Side-chain chemistry in a minibinder against the loops of Mmf1

A site made of loops confronts a binder with a mixed chemical problem. Charged side chains, small nonpolar surfaces and exposed backbone lie close together, and any polar group that the binder covers must give up some of its contact with water. The site considered here is such a surface, on the mitochondrial protein Mmf1 from Aspergillaceae. All structures and binding outcomes described here come from computation rather than measurement.

The target has the sequence: MPKPTRTQINTTNAPRPAPFLSQGLVVGDVVYCSGQLGVDPKTGKMVEGSVKDRTRQILQNLSAVLEAGGSSLQDAIKVNIFLADMADFPAVNEVYDSFFVDPKPVRTCVAVKTLPAGSDVEIECSGLVRKDRSSKL

The starting design, a helical minibinder of 67 residues, is: GIDLSKMTEDELFLLFMAAFTEAAKKKKGEPVSTSPVMQLATKLFESSKDFEEFEAKIKKAGEELAQ

Modelled complex:
């Protein structure tokens, strides 16, 4: 069996990645996404407003990375959510639930001491590549 | 000693990210860097709409300091 290669994702529909990481990697049938903050891909700056606004932007950014890898949010496998304050859990879930249909991906949500750039939410995920979609690479 | 006019795009993006973090600290009232370069970068970050504009402003500032 040939070993899968690691194909780097670099789409302008998601925020420019820091030079020490990739937006995502396609490995075999899986897209692995780096964690996203509520950063507007056009400006590179945090969207203003509530944690809901940042969650929406995060899920849009993850969608862009997944799509560039031949996946989608509806093909998500595992989602990890990191909050600055667990009090934001209901608000984050309200937005999150609007982006997914059944079957939902498996999920972990935890609170952390700090997040990059003073953010209140960060989300990472992985998604399943569909062979009929992989040509988008 | 960093020469702002000779920074690569990746170095400029790292500076943009650092300025982003400094601006967030200022908004929260937390202590910020006393580095003149970081103070300049933070001001230019706050006045720029995006990375492209920030990059242009940093390079212009670096060229003016080199004259």
């Amino acid at each position: 069996m040939p070993k899968p290669t690691r194909t780097q994702i670099n789409t302008t529909n998601a925020p420019r990645p820091a030079p020490f990481l990739s937006q995502g990697l396609v490995v075999g049938d899986v897209v692995y996404c780096s964690g996203q903050l509520g950063v507007d891909p056009k400006t590179g700056k945090m969207v203003e407003g509530s944690v809901k606004d940042r969650t929406r932007q995060i899920l849009q950014n993850l969608s862009a990375v997944l799509e560039a890898g031949g996946s989608s949010l509806q093909d998500a496998i595992k989602v990890n959510i990191f909050l600055a304050d667990m009090a934001d859990f209901p608000a984050v879930n309200e937005v999150y639930d609007s982006f997914f249909v059944d079957p939902k991906p498996v999920r972990t949500c935890v609170a952390v001491k700090t997040l990059p750039a003073g953010s209140d939410v960060e989300i990472e995920c992985s998604g399943l590549v569909r062979k009929d979609r992989s040509s988008k690479l | 000693g960093i020469d702002l006019s000779k920074m690569t795009e990746d170095e400029l993006f790292l500076l943009f990210m650092a300025a982003f973090t400094e601006a967030a600290k200022k908004k929260k009232g937390e202590p910020v860097s006393t580095s003149p370069v970081m103070q300049l970068a933070t001001k230019l970050f706050e006045s720029s709409k995006d990375f492209e504009e920030f990059e242009a402003k940093i390079k212009k500032a670096g060229e003016e300091l080199a004259q």

Each mutant carries a single edit to the binder and is compared with the parent, the best design up to that point. An edit is carried forward only when its mutant becomes the new parent.

The first edit, p.Lys57Arg, lies in the binder's third helix, where the lysine has no consistent contact with the target. The mutant scores above the starting design and becomes the parent. Arg57 has no consistent partner on the target either, so the contacts do not explain the gain, although an effect on the binder's own helix is possible.

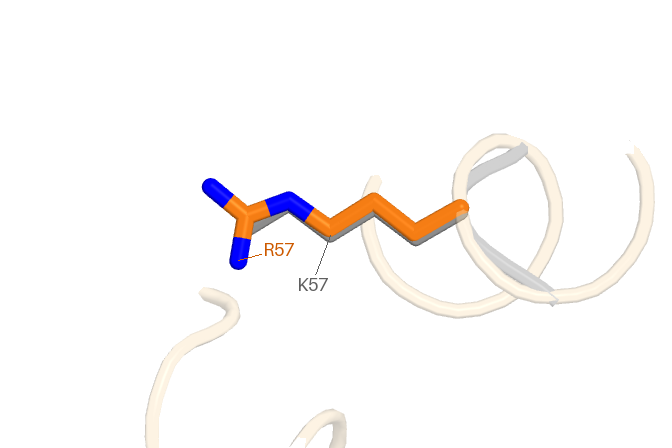
The p.Lys57Arg edit, with the old side chain in gray and the new in orange; target residues, blue in close-ups, are too distant to appear here. In every panel, a dashed line is a polar contact in that particular model; the text follows the consensus of the predictions, so the two can differ.

In the first helix, p.Met17Ile replaces a methionine that rests against target Ala18. This edit is expected to reduce affinity and is not kept. Isoleucine still reaches the same alanine, which suggests a problem of shape: a side chain branched near the backbone may adapt to this spot less well than flexible methionine.

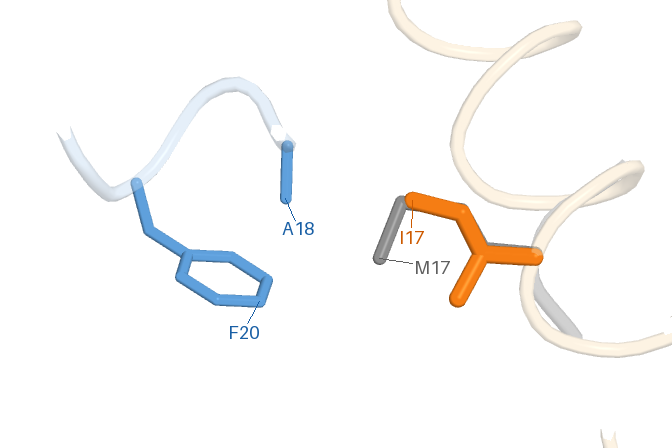
The p.Met17Ile edit beside target Ala18 and Phe20.

Binder Glu9 lies against target Arg16 and forms a salt bridge with it, and p.Glu9Trp exchanges this acid for a large aromatic ring. The mutant scores far below the parent and is discarded. It cannot be placed on the target with confidence, so its contacts are unknown. Lost charge pairing, added bulk or both could be responsible.

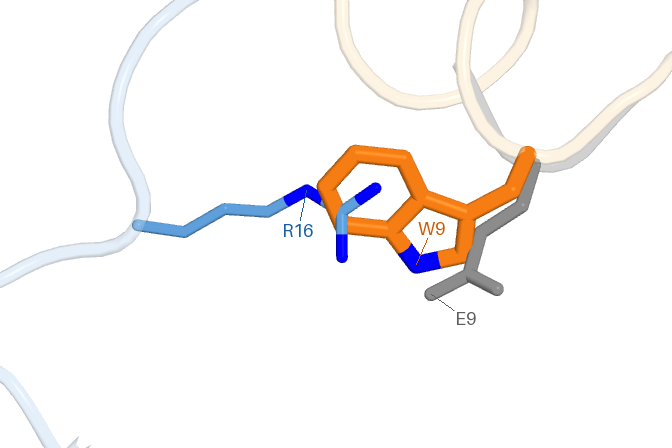
The p.Glu9Trp mutant laid onto the parent's pose, with target Arg16.

The edit p.Asp50Asn turns a binder loop aspartate, which touches target Thr43, into the corresponding amide. Predicted affinity is essentially unchanged, and the parent stays. Asparagine keeps the contact with the threonine, implying that this position can do without a negative charge.

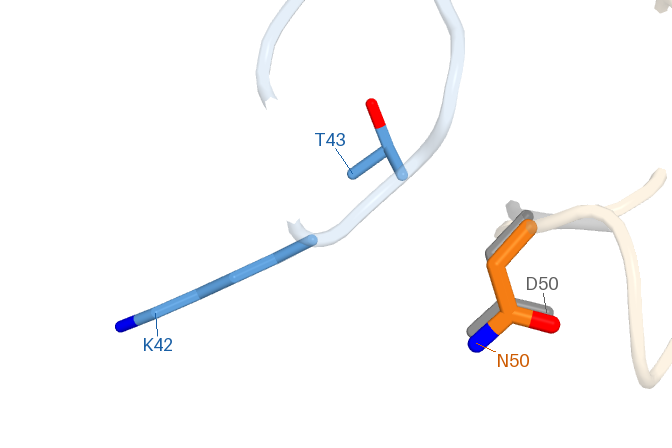
The p.Asp50Asn edit with target Lys42 and Thr43.

Leu14, in the binder's first helix, covers target Pro19 and Phe20. Its replacement in p.Leu14Pro is expected to reduce affinity and is set aside. The new proline only grazes target Pro19, while binder Asp10 loses that same residue and binder Phe13 loses target Ala18. Farther along, binder Ala24 gains a contact with target Ala117. Proline lacks the backbone NH that a helix relies on, so these scattered changes may reflect a distorted helix as well as a smaller nonpolar surface.

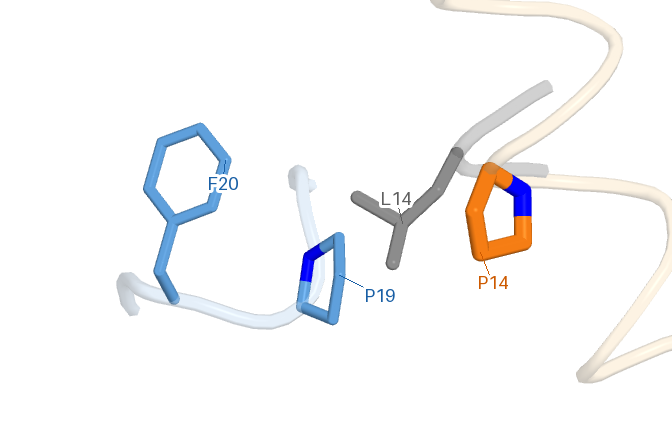
The p.Leu14Pro edit facing target Pro19 and Phe20.

In the second helix, p.Glu46Gln neutralizes a glutamate that makes only glancing contact with target Lys45. The mutant scores below the parent, which is retained. Glutamine touches the lysine just as lightly. Because opposite charges attract without close packing, the acid may contribute more than its slight contact suggests.

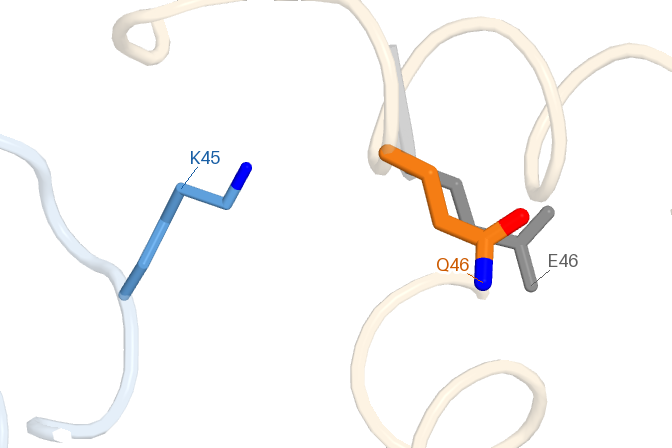
The p.Glu46Gln edit near target Lys45.

The binder's own Phe20 sits against target Val39, Lys45, Met46 and Ala117, and p.Phe20Gln replaces its ring with a polar amide. The edit is expected to enhance affinity, and this mutant becomes the parent. Gln20 keeps the contact with target Lys45 and trades the remaining packing for hydrogen bonds to the backbone of target Gly44 and Met46. Loops often leave backbone groups unpaired, and satisfying them with a slender, flexible side chain appears to be worth more here than broad aromatic cover.

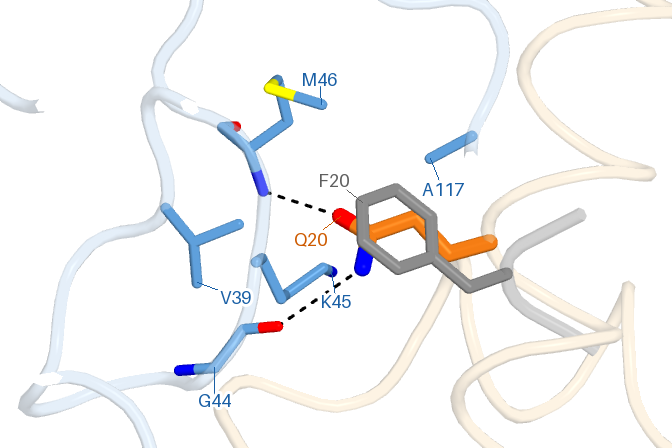
The p.Phe20Gln edit among target Val39, Gly44, Lys45, Met46 and Ala117.

One helical turn onward, p.Ala24Val enlarges an alanine that just brushes target Ala117 and Gly118. The result scores below the parent and is dropped. Valine does settle against target Gly118, but the closer contact brings no net benefit, perhaps because its branched side chain is less favorable in a helix or crowds the approach to the loop.

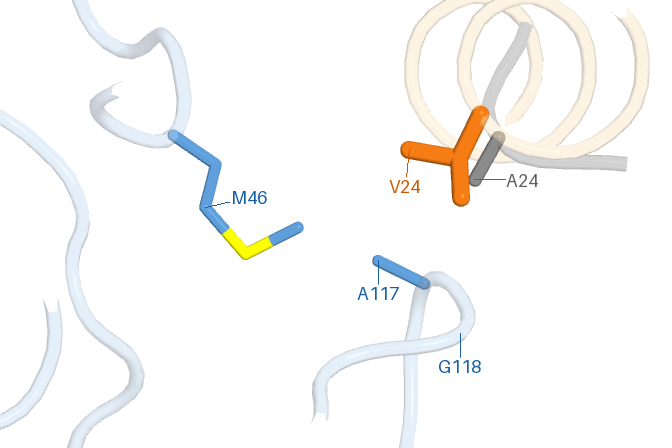
The p.Ala24Val edit with target Met46, Ala117 and Gly118.

The ring of binder Phe16 lies on target Gly44, and p.Phe16Glu puts a carboxylate in its place. This edit is expected to reduce affinity sharply, so the parent stands. No reliable bound arrangement emerges for the mutant. Glycine leaves its backbone open to a flat ring, and a charged group that prefers water is plausibly a poor substitute on that surface.

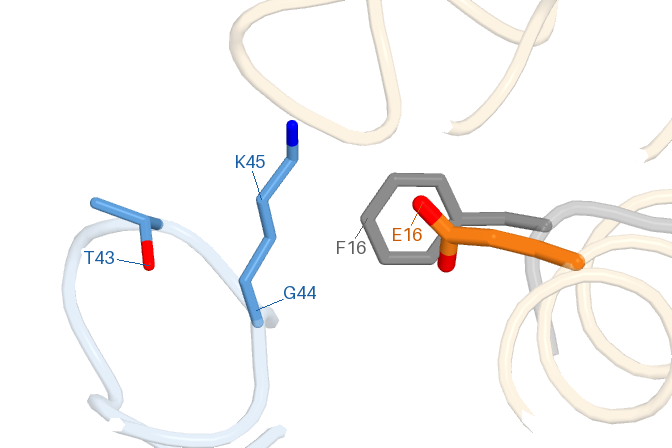
The p.Phe16Glu mutant superimposed on the parent's pose, with target Thr43, Gly44 and Lys45.

With p.Lys27Arg, one basic residue replaces another at a first-helix position that only just reaches target Glu48. The mutant scores about level with the parent and is not adopted. Arginine makes no lasting contact with the target, consistent with a peripheral position that contributes little in either form.

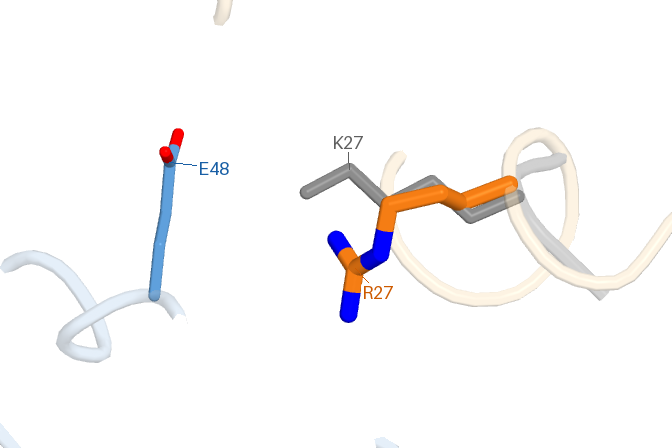
The p.Lys27Arg edit near target Glu48.

The edit p.Leu12Ala shortens a first-helix leucine that has no persistent contact with the target. This mutant scores above the parent and succeeds it. Alanine likewise has no steady partner there, so direct contacts offer no explanation. Its strong preference for helices, or the removal of unneeded nonpolar bulk, might help the binder itself.

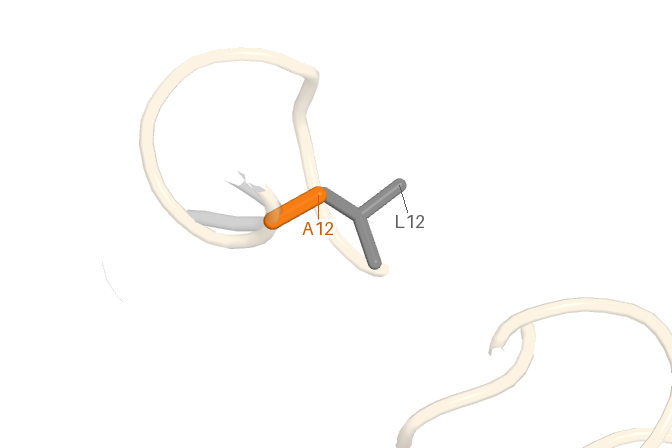
The p.Leu12Ala edit, with no target residue near enough to be drawn.

At binder position 9, p.Glu9Asp shortens by one methylene the acid that packs and pairs with target Arg16. Little change in affinity is predicted, and glutamate remains. Aspartate makes only marginal contact with the arginine and no salt bridge. The close pairing therefore seems dispensable when a negative charge stays nearby, and its loss alone is unlikely to account for the tryptophan result.

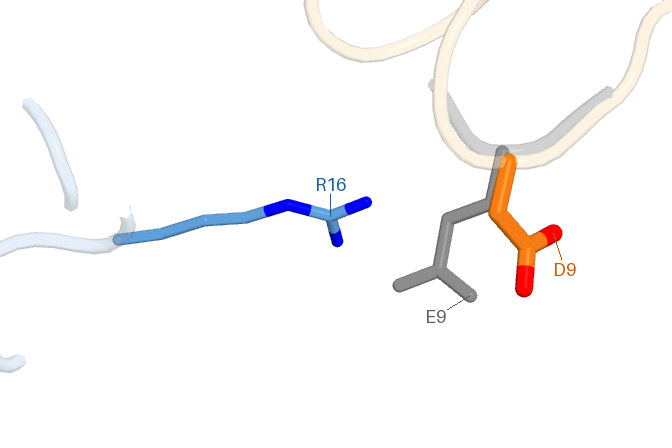
The p.Glu9Asp edit beside target Arg16.

Binder Gln20, which bonds to the backbone of target Gly44 and Met46 and leans on target Lys45, becomes aromatic again in p.Gln20Tyr. The mutant scores far below the parent and is rejected. Tyrosine lies against target Lys45, Met46 and Ala117 and still bonds to the Met46 backbone. The bond to target Gly44 is gone, however, as is one that the parent makes from binder Lys28 to the backbone of target Gly118. Taken with the phenylalanine comparison, this suggests that a bulky ring suits the spot less well than an amide, even when it carries a hydroxyl.

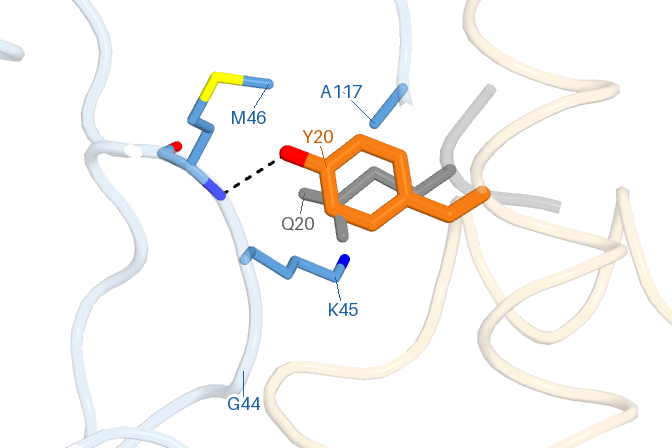
The p.Gln20Tyr edit among target Gly44, Lys45, Met46 and Ala117.

Phe45, in the binder's second helix, engages target Lys45 through both packing and a backbone hydrogen bond. The edit p.Phe45Asp is expected to reduce affinity greatly and is not carried forward. Aspartate keeps the backbone bond and forms a salt bridge with the lysine, which binder Phe16 now also touches, but binder Gln20 loses its bond to target Met46. The new charge pair apparently cannot repay the lost ring packing and the disturbance next to it.

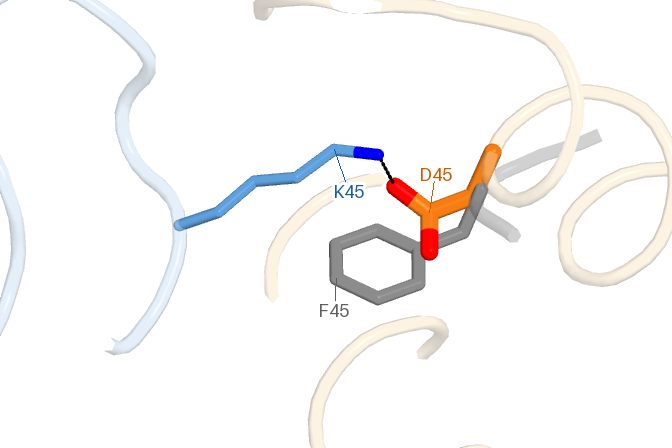
The p.Phe45Asp edit at target Lys45.

In p.Phe45Leu, the same ring on target Lys45 gives way to an aliphatic side chain. This mutant also scores far below the parent, which keeps its phenylalanine. Leucine preserves both the backbone bond and contact with the lysine, although binder Gln20 no longer rests on that residue. Nonpolar character alone thus seems insufficient. Since both replacements alter the contacts of Gln20, the ring may help hold this part of the interface in register.

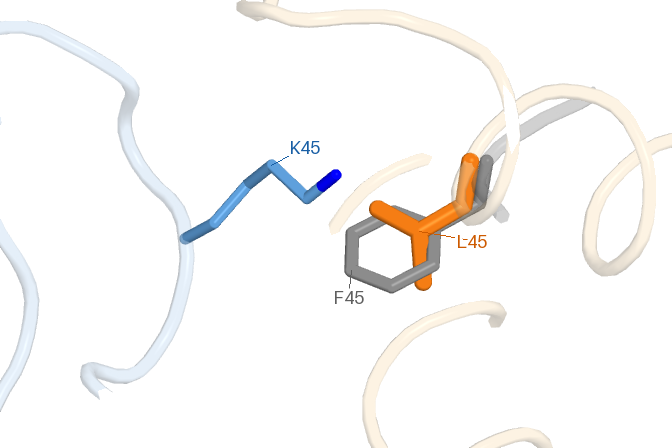
The p.Phe45Leu edit against target Lys45.

Binder Asp10 forms a salt bridge with target Arg16 and touches target Pro19; p.Asp10Gln makes it longer and neutral. Affinity is expected to be reduced, and the edit is left behind. Glutamine retains the proline contact but not the salt bridge, while binder Phe13 parts from target Ala18 and binder Leu14 from target Phe20. The charge pair probably helps seat this end of the helix so that its nonpolar neighbors can pack.

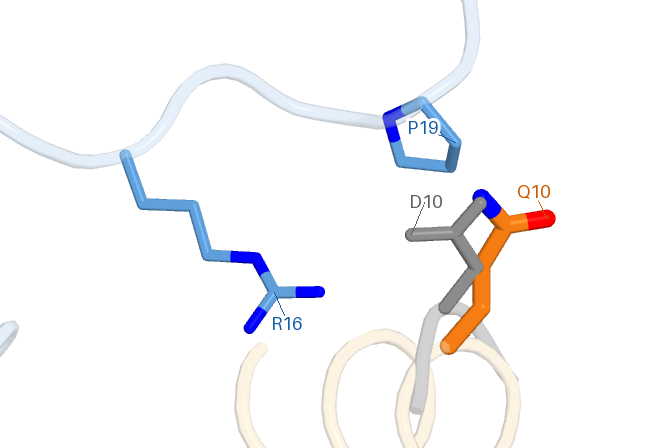
The p.Asp10Gln edit with target Arg16 and Pro19.

The edit p.Asp50Gln makes the same substitution in the binder loop, where aspartate contacts target Thr43. The mutant scores far below the parent and goes no further. Glutamine still touches the threonine, leaving the size of the loss unexplained by contacts. Since neutral asparagine is tolerated, extra length is a likelier cause than missing charge.

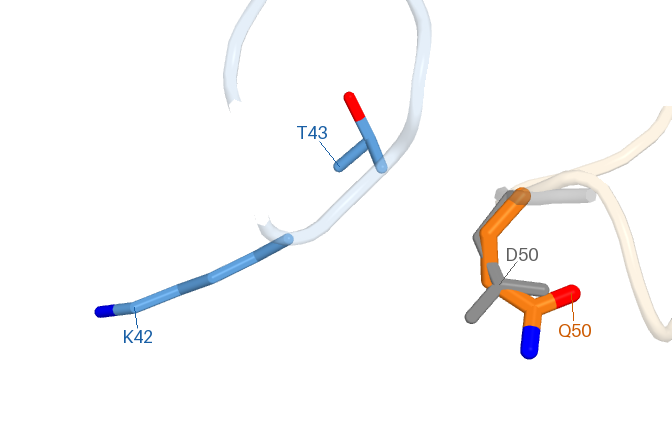
The p.Asp50Gln edit near target Lys42 and Thr43.

Binder Phe13 rests on target Arg16 and Ala18, and p.Phe13Trp enlarges its ring. Mutant and parent score about the same, so phenylalanine stays. Tryptophan keeps the arginine contact, exchanges target Ala18 for Gly44 and forms a hydrogen bond to the backbone of target Pro17. Binder Phe16 also gains contact with target Lys45. These additions may be offset by the lost alanine contact or the cost of accommodating a larger ring.

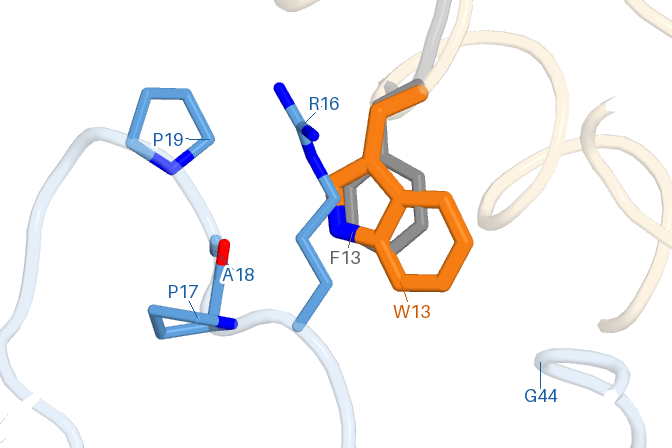
The p.Phe13Trp edit among target Arg16, Pro17, Ala18, Pro19 and Gly44.

The edit p.Asp50Ser replaces the loop aspartate on target Thr43 with a small, hydroxyl-bearing residue. It is expected to leave affinity much as it is, and the parent is unchanged. Serine maintains the threonine contact. Aspartate, asparagine and serine are all short polar residues common in turns, which may be why they are interchangeable here while glutamine is not.

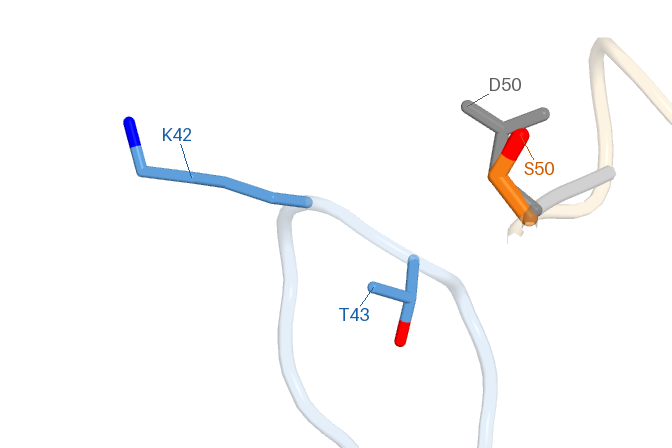
The p.Asp50Ser edit beside target Lys42 and Thr43.

The best design overall combines p.Lys57Arg, p.Phe20Gln and p.Leu12Ala, giving the sequence: GIDLSKMTEDEAFLLFMAAQTEAAKKKKGEPVSTSPVMQLATKLFESSKDFEEFEARIKKAGEELAQ

It scores far above the starting design, and its interface is predicted with confidence. Besides the Gln20 bonds, it has two features absent at the start: the bond from binder Lys28 to the backbone of target Gly118, and a hydrogen bond between the backbones of binder Phe51 and target Thr43. Neither can be assigned to a particular edit.

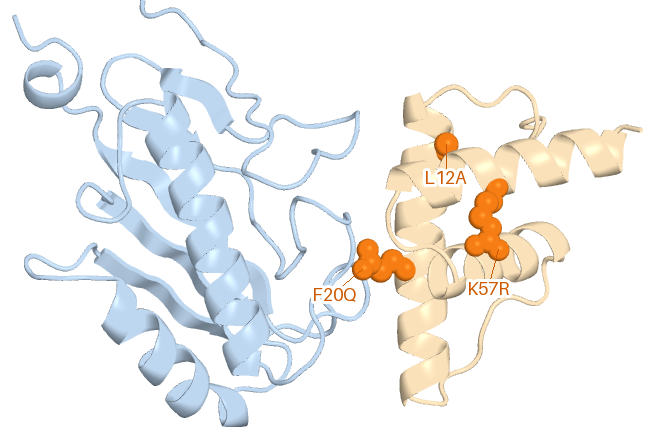
The final complex, with the target in pale blue, the binder in pale orange and the side chains that differ from the start as orange spheres.

Along the target loop from Arg16 to Phe20, the predictions favor a binder helix that offers acids beside nonpolar residues. They support either glutamate or aspartate at binder position 9, aspartate at 10, an aromatic ring at 13, leucine at 14 and methionine at 17. Along the target loop from Thr43 to Met46, they favor phenylalanine at binder positions 16 and 45, with glutamine at 20 to pair with the exposed backbone, an acid at 46 and a short polar residue at 50. Alanine at binder position 12 and arginine at 57 are also preferred, although neither steadily touches the target.

The largest predicted penalties come from replacing the binder's ring at 16 with an acid or that at 45 with an acid or leucine, and from placing tryptophan at 9, tyrosine at 20 or glutamine at 50. Proline at 14, isoleucine at 17, valine at 24 and glutamine at 10 or 46 are also disfavored. On this site, the predictions favor side chains whose shape and polarity match the loop they face, and an added contact does not by itself make a better design.